Mutations in a minibinder against an SRPBCC family protein

Target, an SRPBCC family protein from Actinomycetota, possibly one domain of it: MGRTTWRISSPAIEGRIAAPRAAVTVARVRVEESVEIARSPQEVWALVADPLNDPRWCRKVTSVEQSGPRAWRVVHKPVPLRPPAELRLEHLELDAPSRLRMREEDEASVFDVEYRLEPTPTGTRFTQVSEFEFKKLPRVLRKTFEHGVRRDVRAQLRALKGVLERGTST

Starting binder, 77 residues: SEELKREVRKIFERFSRKYPDIDFSFAERYILKAIEKNPSEENILDALFDLMLKFIGNDAYIEALEEVQKVVEKNSR

In silico complex, binder last:
């Protein structure tokens, strides 16, 4: 049985060995969700392109601290069964005000995230494409992961719409 | 959903015998409470997601959660 960074090096969780390897697969999940926002792409960009704003619309994010020109430390609040997590966020591609690609990573997981902002007659269609990889997760649990991630992304997009439509109009 | 709860209990009884040094009681209670509150497949998969994150890297727990997911999927067909 085999394994690298996350595998879970915690003594309460992990183990040791690099793998009866054909049996070890990394679960990868892709979620794409969109929301219509009655604000211009420039207004949406100003909020979503600065990770320091993430606590305003990403319910799970409690704090963000810039650690480099395109890098941040992001702290997620605890969920019922999981302690707080710290992730490294890095911007990979920026094409203001229409497209942003980033990566968030900790020992357990890699999140490749893309924001797309498309103008519409009444505002912006905001799309988030997220690809999540959890190390040491059996493929059979992929459906469970996809459900949880999609739920969280949908909640984030609803919050984003609410913040922008209420906050920028005043 | 009483039938689903009984099947979940059977799974954790079996795993407790298979891994006598491992305490599955928290995971069992968490899933049973989720079923009692809302027996829909979606709600139970959310509970499984929570447990999976808590116990990731522990093969015995993950094996047990796989069996619960199978039963939940069978029950919703």
């Amino acid at each position: 049985m085999g394994r690298t960074t996350w595998r879970i090096s915690s003594p309460a969780i992990e183990g040791r060995i690099a793998a009866p390897r054909a049996a070890v697969t990394v679960a990868r999940v892709r979620v794409e969700e969109s929301v219509e926002i009655a604000r211009s792409p420039q207004e949406v960009w100003a909020l979503v392109a600065d990770p320091l704003n993430d606590p305003r619309w990403c319910r799970k994010v409690t704090s963000v601290e810039q650690s480099g020109p395109r890098a941040w430390r992001v702290v997620h609040k605890p969920v019922p069964l999981r302690p707080p997590a710290e992730l490294r966020l890095e911007h990979l591609e920026l094409d203001a005000p229409s497209r942003l690609r980033m990566r968030e990573e900790d020992e357990a997981s890699v999140f490749d995230v893309e924001y797309r902002l498309e103008p519409t007659p009444t505002g912006t269609r905001f799309t988030q494409v997220s690809e999540f990889e959890f190390k040491k997760l059996p493929r059979v649990l992929r459906k469970t992961f996809e459900h949880g991630v999609r739920r969280d992304v949908r909640a984030q997009l609803r919050a984003l719409k609410g913040v922008l439509e209420r906050g920028t109009s005043t | 959903s009483e039938e689903l709860k009984r099947e979940v209990r059977k799974i954790f009884e079996r795993f407790s015998r298979k891994y006598p040094d491992i305490d599955f009681s928290f995971a069992e209670r968490y899933i049973l409470k989720a079923i009692e509150k809302n027996p829909s497949e979606e709600n139970i998969l959310d509970a499984l997601f929570d447990l999976m994150l808590k116990f990731i890297g522990n093969d015995a727990y993950i094996e047990a959660l796989e069996e619960v997911q199978k039963v939940v999927e069978k029950n919703s067909r």

The site comprised the target's helix from Arg142 to Asp152, the loop leading into it, a loop around Leu81 and neighbouring strand residues. The binder met it mainly through its third and fourth helices. All structures and binding changes were computed, and none was confirmed by measurement. Each round mutated the best design so far, called the template.

In round 1, with leucine in place of the binder's Glu66, predicted binding held. Both side chains, in the fourth helix, lay against the target's Val140 and Leu141. The pose shifted, trading one salt bridge elsewhere for another, and the greasier residue brought no evident benefit.

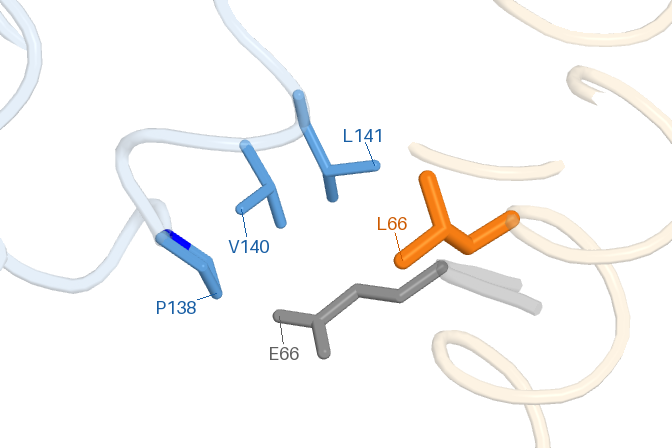
Leucine in place of Glu66 near target Val140 and Leu141, with the old side chain gray, the new one orange and target residues blue. Only one of the repeated predictions is pictured each time, with dashes for its possible hydrogen bonds; a bond that most other predictions lack is treated as absent in the text.

Round 2 put aspartate in place of Glu42, in the third helix, and was predicted to match the template. The shorter acid kept the contact with the target's His147 and added a backbone hydrogen bond to it, without earning a place in the design.

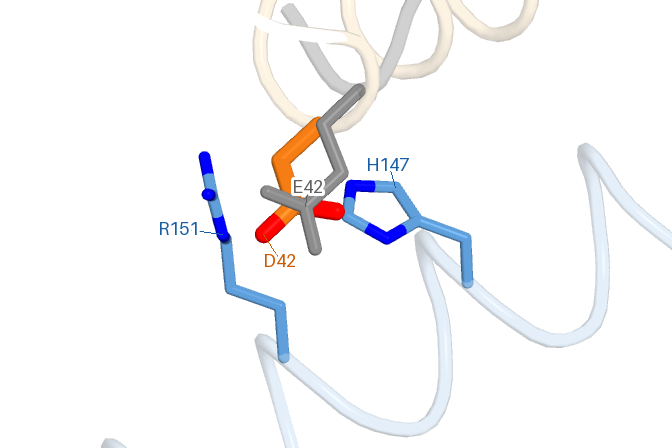
Aspartate in place of Glu42, with target His147 and Arg151.

With glutamate in place of Gln69 in round 3, the modelled binder far outperformed the template. This fourth-helix residue still touched the target's Leu141 and hydrogen-bonded to Thr144, but its backbone partner changed from Val140 to Thr144. A carboxylate plausibly suited the first turn of the target helix, where backbone NH groups seek acceptors. The pose also shifted, bringing the binder's Ile56 against target Phe134 and Pro138. This design became the template.

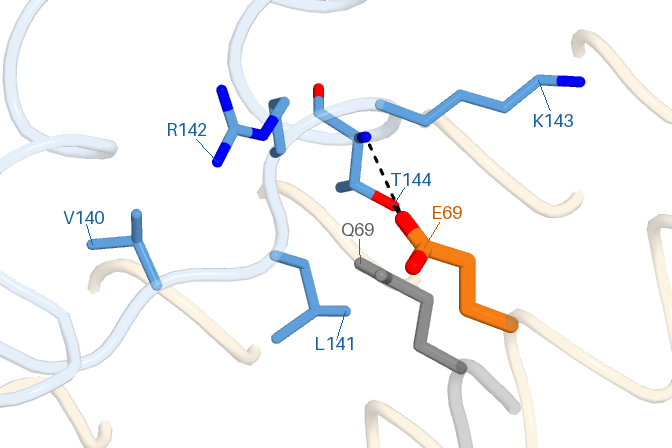
Glutamate in place of Gln69, with target Val140 through Thr144.

The round 4 variant, with phenylalanine in place of Ile56, was expected to bind as well as the template. From its loop, the ring retained the target's Phe134 and Pro138 and also reached Ile8 and Ser10. The wider contact apparently added little, and isoleucine stayed.

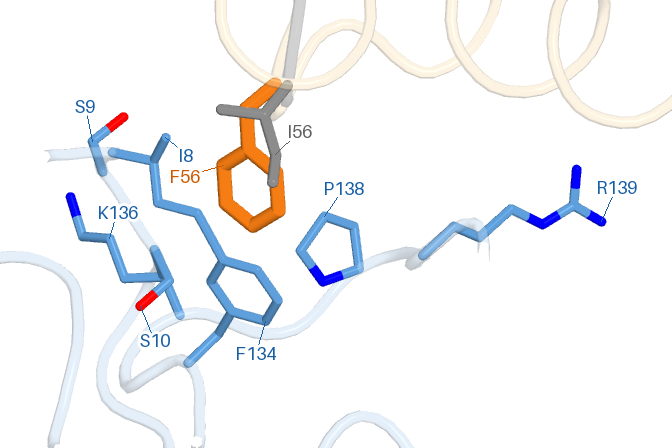
Phenylalanine in place of Ile56, with target Ile8, Ser10, Phe134 and Pro138.

After round 5 put isoleucine in place of Leu65, predicted affinity was lower. Leucine had rested on the target's Leu141 from the fourth helix, whereas isoleucine only grazed it, and some neighbouring contacts lapsed. Branching close to the backbone probably left too little reach. The mutation was dropped.

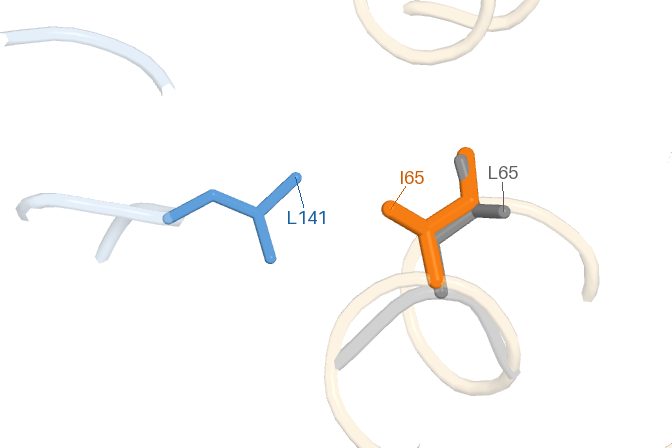
Isoleucine in place of Leu65 near target Leu141, with the old binder laid onto the new pose.

Computed binding held in round 6 with methionine in place of Phe49. The ring, in the third helix, had covered the target's Thr144, Phe145 and Gly148. Methionine lost Gly148 but kept the others, suggesting that a flexible hydrophobic chain could do much the same job. The template was unchanged.

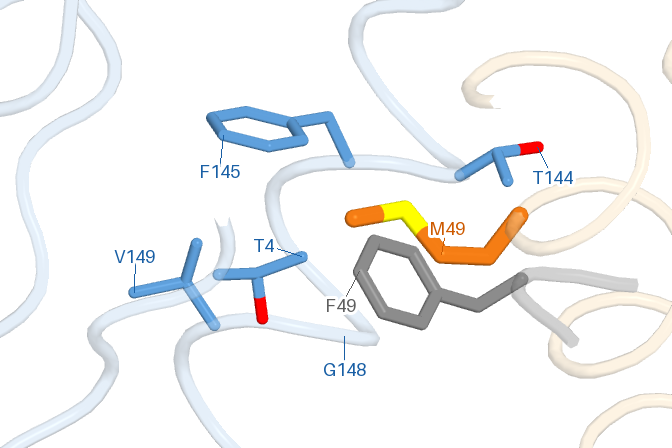
Methionine in place of Phe49, with target Thr144, Phe145 and Gly148.

Round 7 put lysine in place of Leu45 and was predicted to fall far short of the template. Leucine had sat against the target's His147 from the third helix. The variant could not be placed reliably, so its contacts were unknown. A positive charge near His147 and Lys143, replacing nonpolar packing, was a possible cause. Leucine stayed.

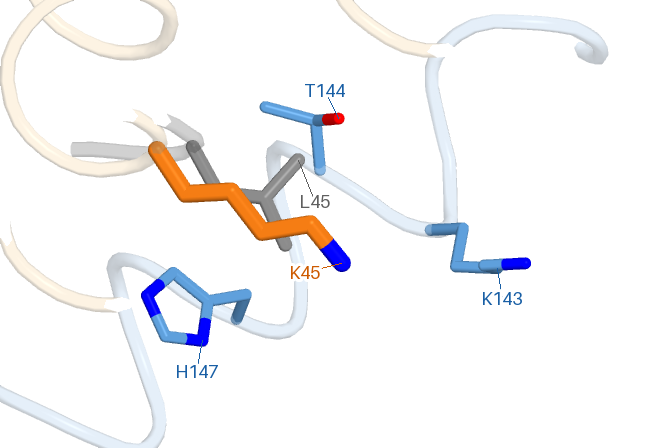
Lysine in place of Leu45, with target Lys143, Thr144 and His147.

With asparagine in place of Glu66 in round 8, the binder was predicted to match the template. Glutamate by then formed a salt bridge with the target's Arg139 and touched Leu141. Asparagine gave up the bridge, lay against Val140 and Leu141, and hydrogen-bonded to the Leu141 backbone. The exchange seemed even, and the template stood.

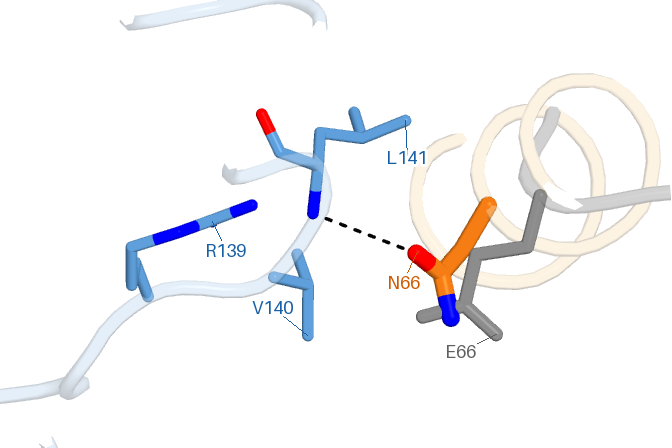
Asparagine in place of Glu66, with target Arg139, Val140 and Leu141.

The round 9 variant, with tyrosine in place of Phe49 and asparagine in place of Glu66, was expected to bind more tightly than the template. Tyrosine covered the target's Thr144, Phe145 and Gly148 just as phenylalanine had, and asparagine repeated its round 8 contacts. Since asparagine alone had been neutral, the gain pointed to tyrosine or to the pairing, though the contacts did not explain it. Both mutations entered the template.

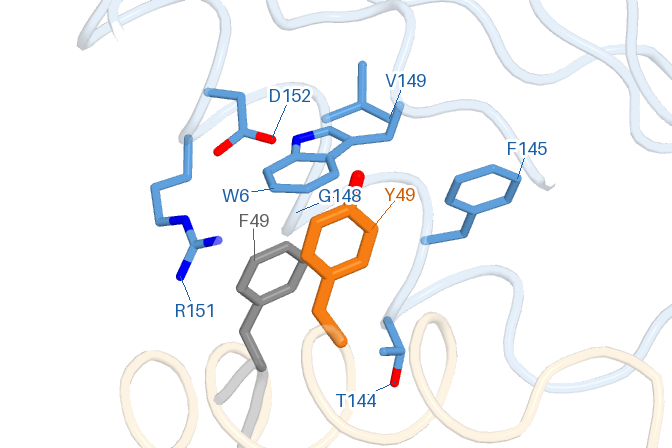
Tyrosine in place of Phe49, with target Thr144, Phe145, Gly148 and Asp152.

After round 10 put alanine in place of Met52, predicted affinity was higher. Methionine had touched the target's Leu141 and Phe145 from the third helix, and alanine kept only Phe145. However, the binder's Tyr49 now reached target Asp152, Leu53 met Phe145, and Asp59 met Leu137. Removing bulk may have let the helices settle together, with alanine's helical preference perhaps helping. The mutation was carried forward.

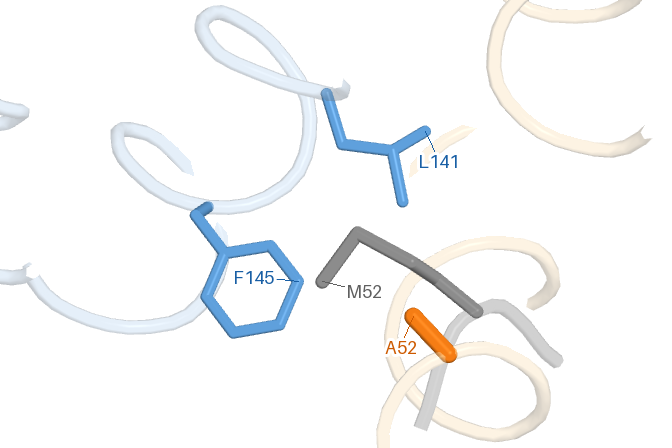
Alanine in place of Met52, with target Leu141 and Phe145.

Modelled binding held in round 11 with lysine in place of Glu41. This third-helix residue lost its salt bridge to the target's Lys143 and found no lasting partner. The bridge was probably worth little, as is common for exposed charge pairs. Glutamate was retained.

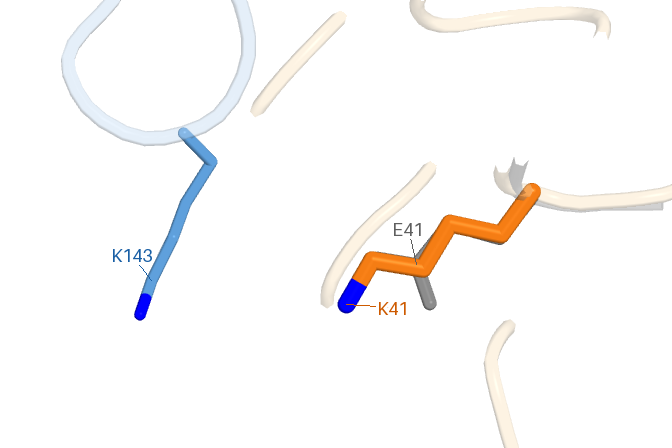
Lysine in place of Glu41, with target Lys143.

Round 12 put phenylalanine in place of Tyr30, in the second helix, and came out level with the template in the prediction. Either ring leaned on the target's Leu81, so the hydroxyl appeared dispensable. The mutation was not kept.

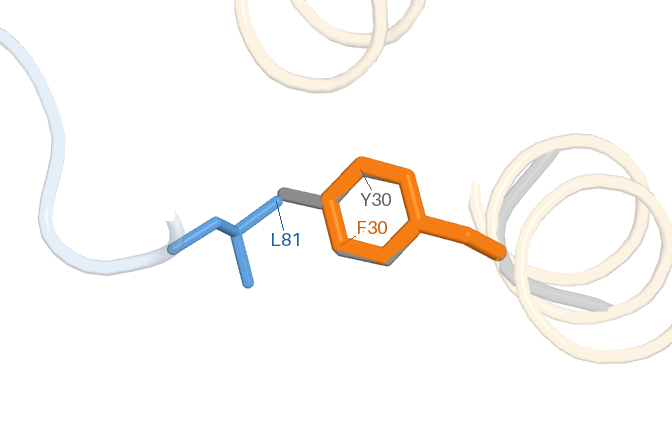
Phenylalanine in place of Tyr30, with target Leu81.

With arginine in place of Tyr49 and proline in place of Lys54 in round 13, the modelled binder badly underperformed the template. Arginine turned tyrosine's hydrogen bond with the target's Asp152 into a salt bridge, but lost Thr144 and brought positive charge close to Arg151. Proline kept lysine's contact with target Leu81 and added Arg82, yet could have distorted the third helix. Either mutation might have caused the loss, and both were discarded.

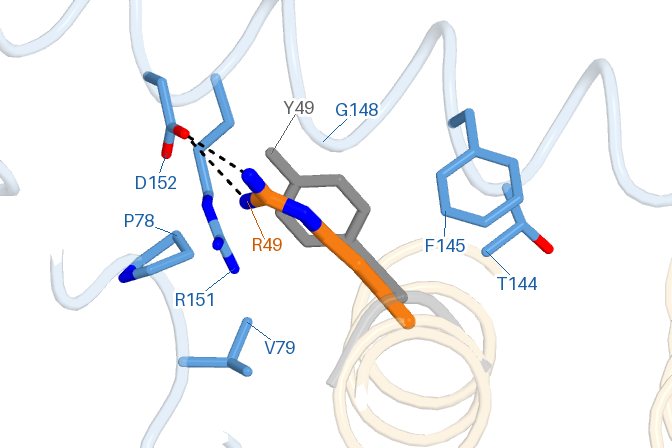
Arginine in place of Tyr49, with target Thr144, Phe145, Arg151 and Asp152.

The round 14 variant, with asparagine in place of Glu73, was expected to bind about as well as the template. Glutamate, late in the fourth helix, had only brushed the target's Lys143, while asparagine hydrogen-bonded to it. That bond at the interface edge seemed to count for little, and glutamate stayed.

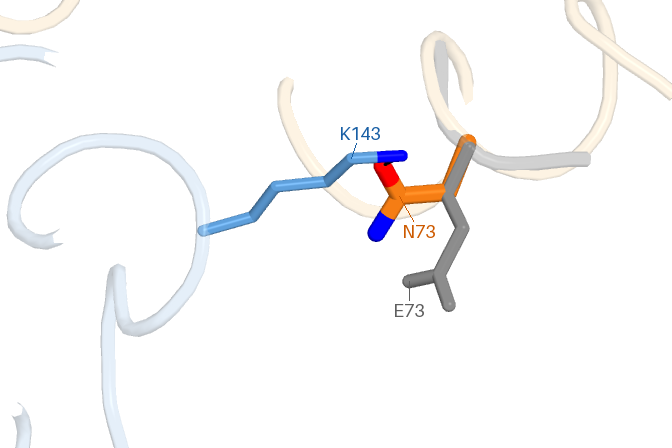
Asparagine in place of Glu73, with target Lys143.

After round 15 put glutamate in place of Asp50, predicted affinity was about the same. Both acids touched the target's Val79 from the third helix, and the extra length found no new partner. The template stood.

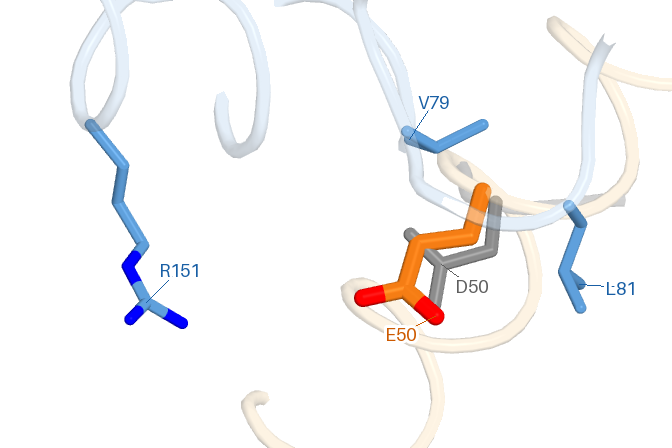
Glutamate in place of Asp50, with target Val79, Leu81 and Arg151.

In round 16, with tyrosine in place of Glu41 and phenylalanine in place of Leu65, computed binding held. Tyrosine gave up the salt bridge and scarcely reached the target's Lys143. Phenylalanine preserved the contact with Leu141 that isoleucine had nearly lost, consistent with a need for reach there. Neither mutation was adopted.

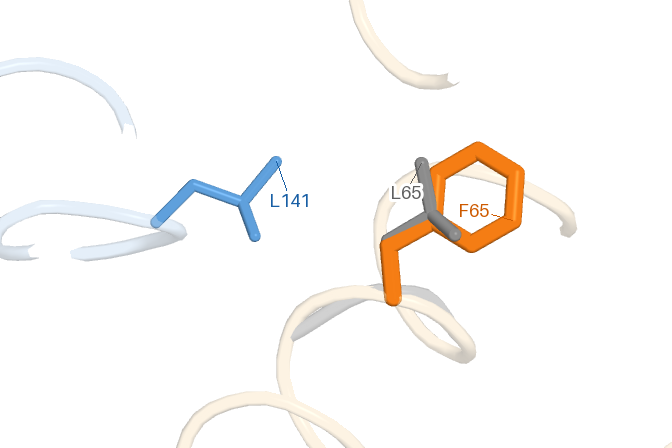
Phenylalanine in place of Leu65, with target Leu141.

The best design overall came from round 10 and carried Tyr49, Ala52, Asn66 and Glu69. It was predicted to bind far better than the starting binder, with a confidently modelled interface.

Final binder: SEELKREVRKIFERFSRKYPDIDFSFAERYILKAIEKNPSEENILDALYDLALKFIGNDAYIEALNEVEKVVEKNSR

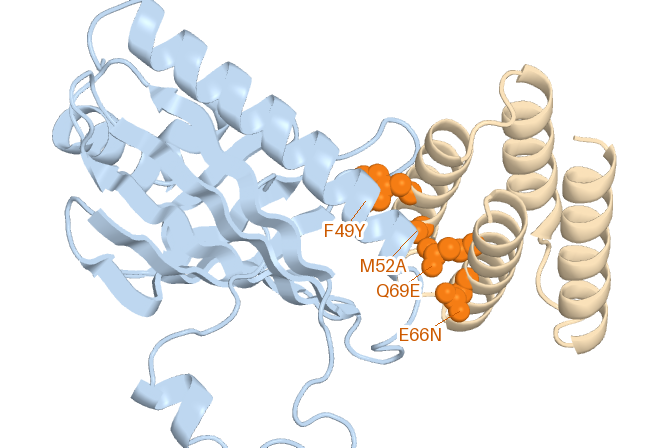
The whole final complex, with the target pale blue, the binder pale orange and the side chains that differ from the start as orange spheres.

Against this target, the predictions favored a hydrophobic face with a well-placed acid beside it. Glutamate at binder position 69, hydrogen-bonded at the start of the target helix around Lys143 and Thr144, gave the largest predicted gain. Position 49 suited tyrosine, alongside Asn66, lying across target Thr144, Phe145 and Gly148 and reaching Asp152. Position 52 did better small, against Phe145. Position 45 favored leucine over lysine beside His147, and position 65 favored a hydrophobic side chain able to reach Leu141. The binder's Leu53 and Ile62 and its salt bridge from Asp46 to target Arg151 also lined the interface but were never varied.

Binder positions 30, 41, 42, 50, 56, 66 and 73 tolerated the substitutions tried, and an extra contact there did not by itself improve predicted binding. The predictions argued against lysine at 45, isoleucine at 65, and arginine at 49 combined with proline at 54.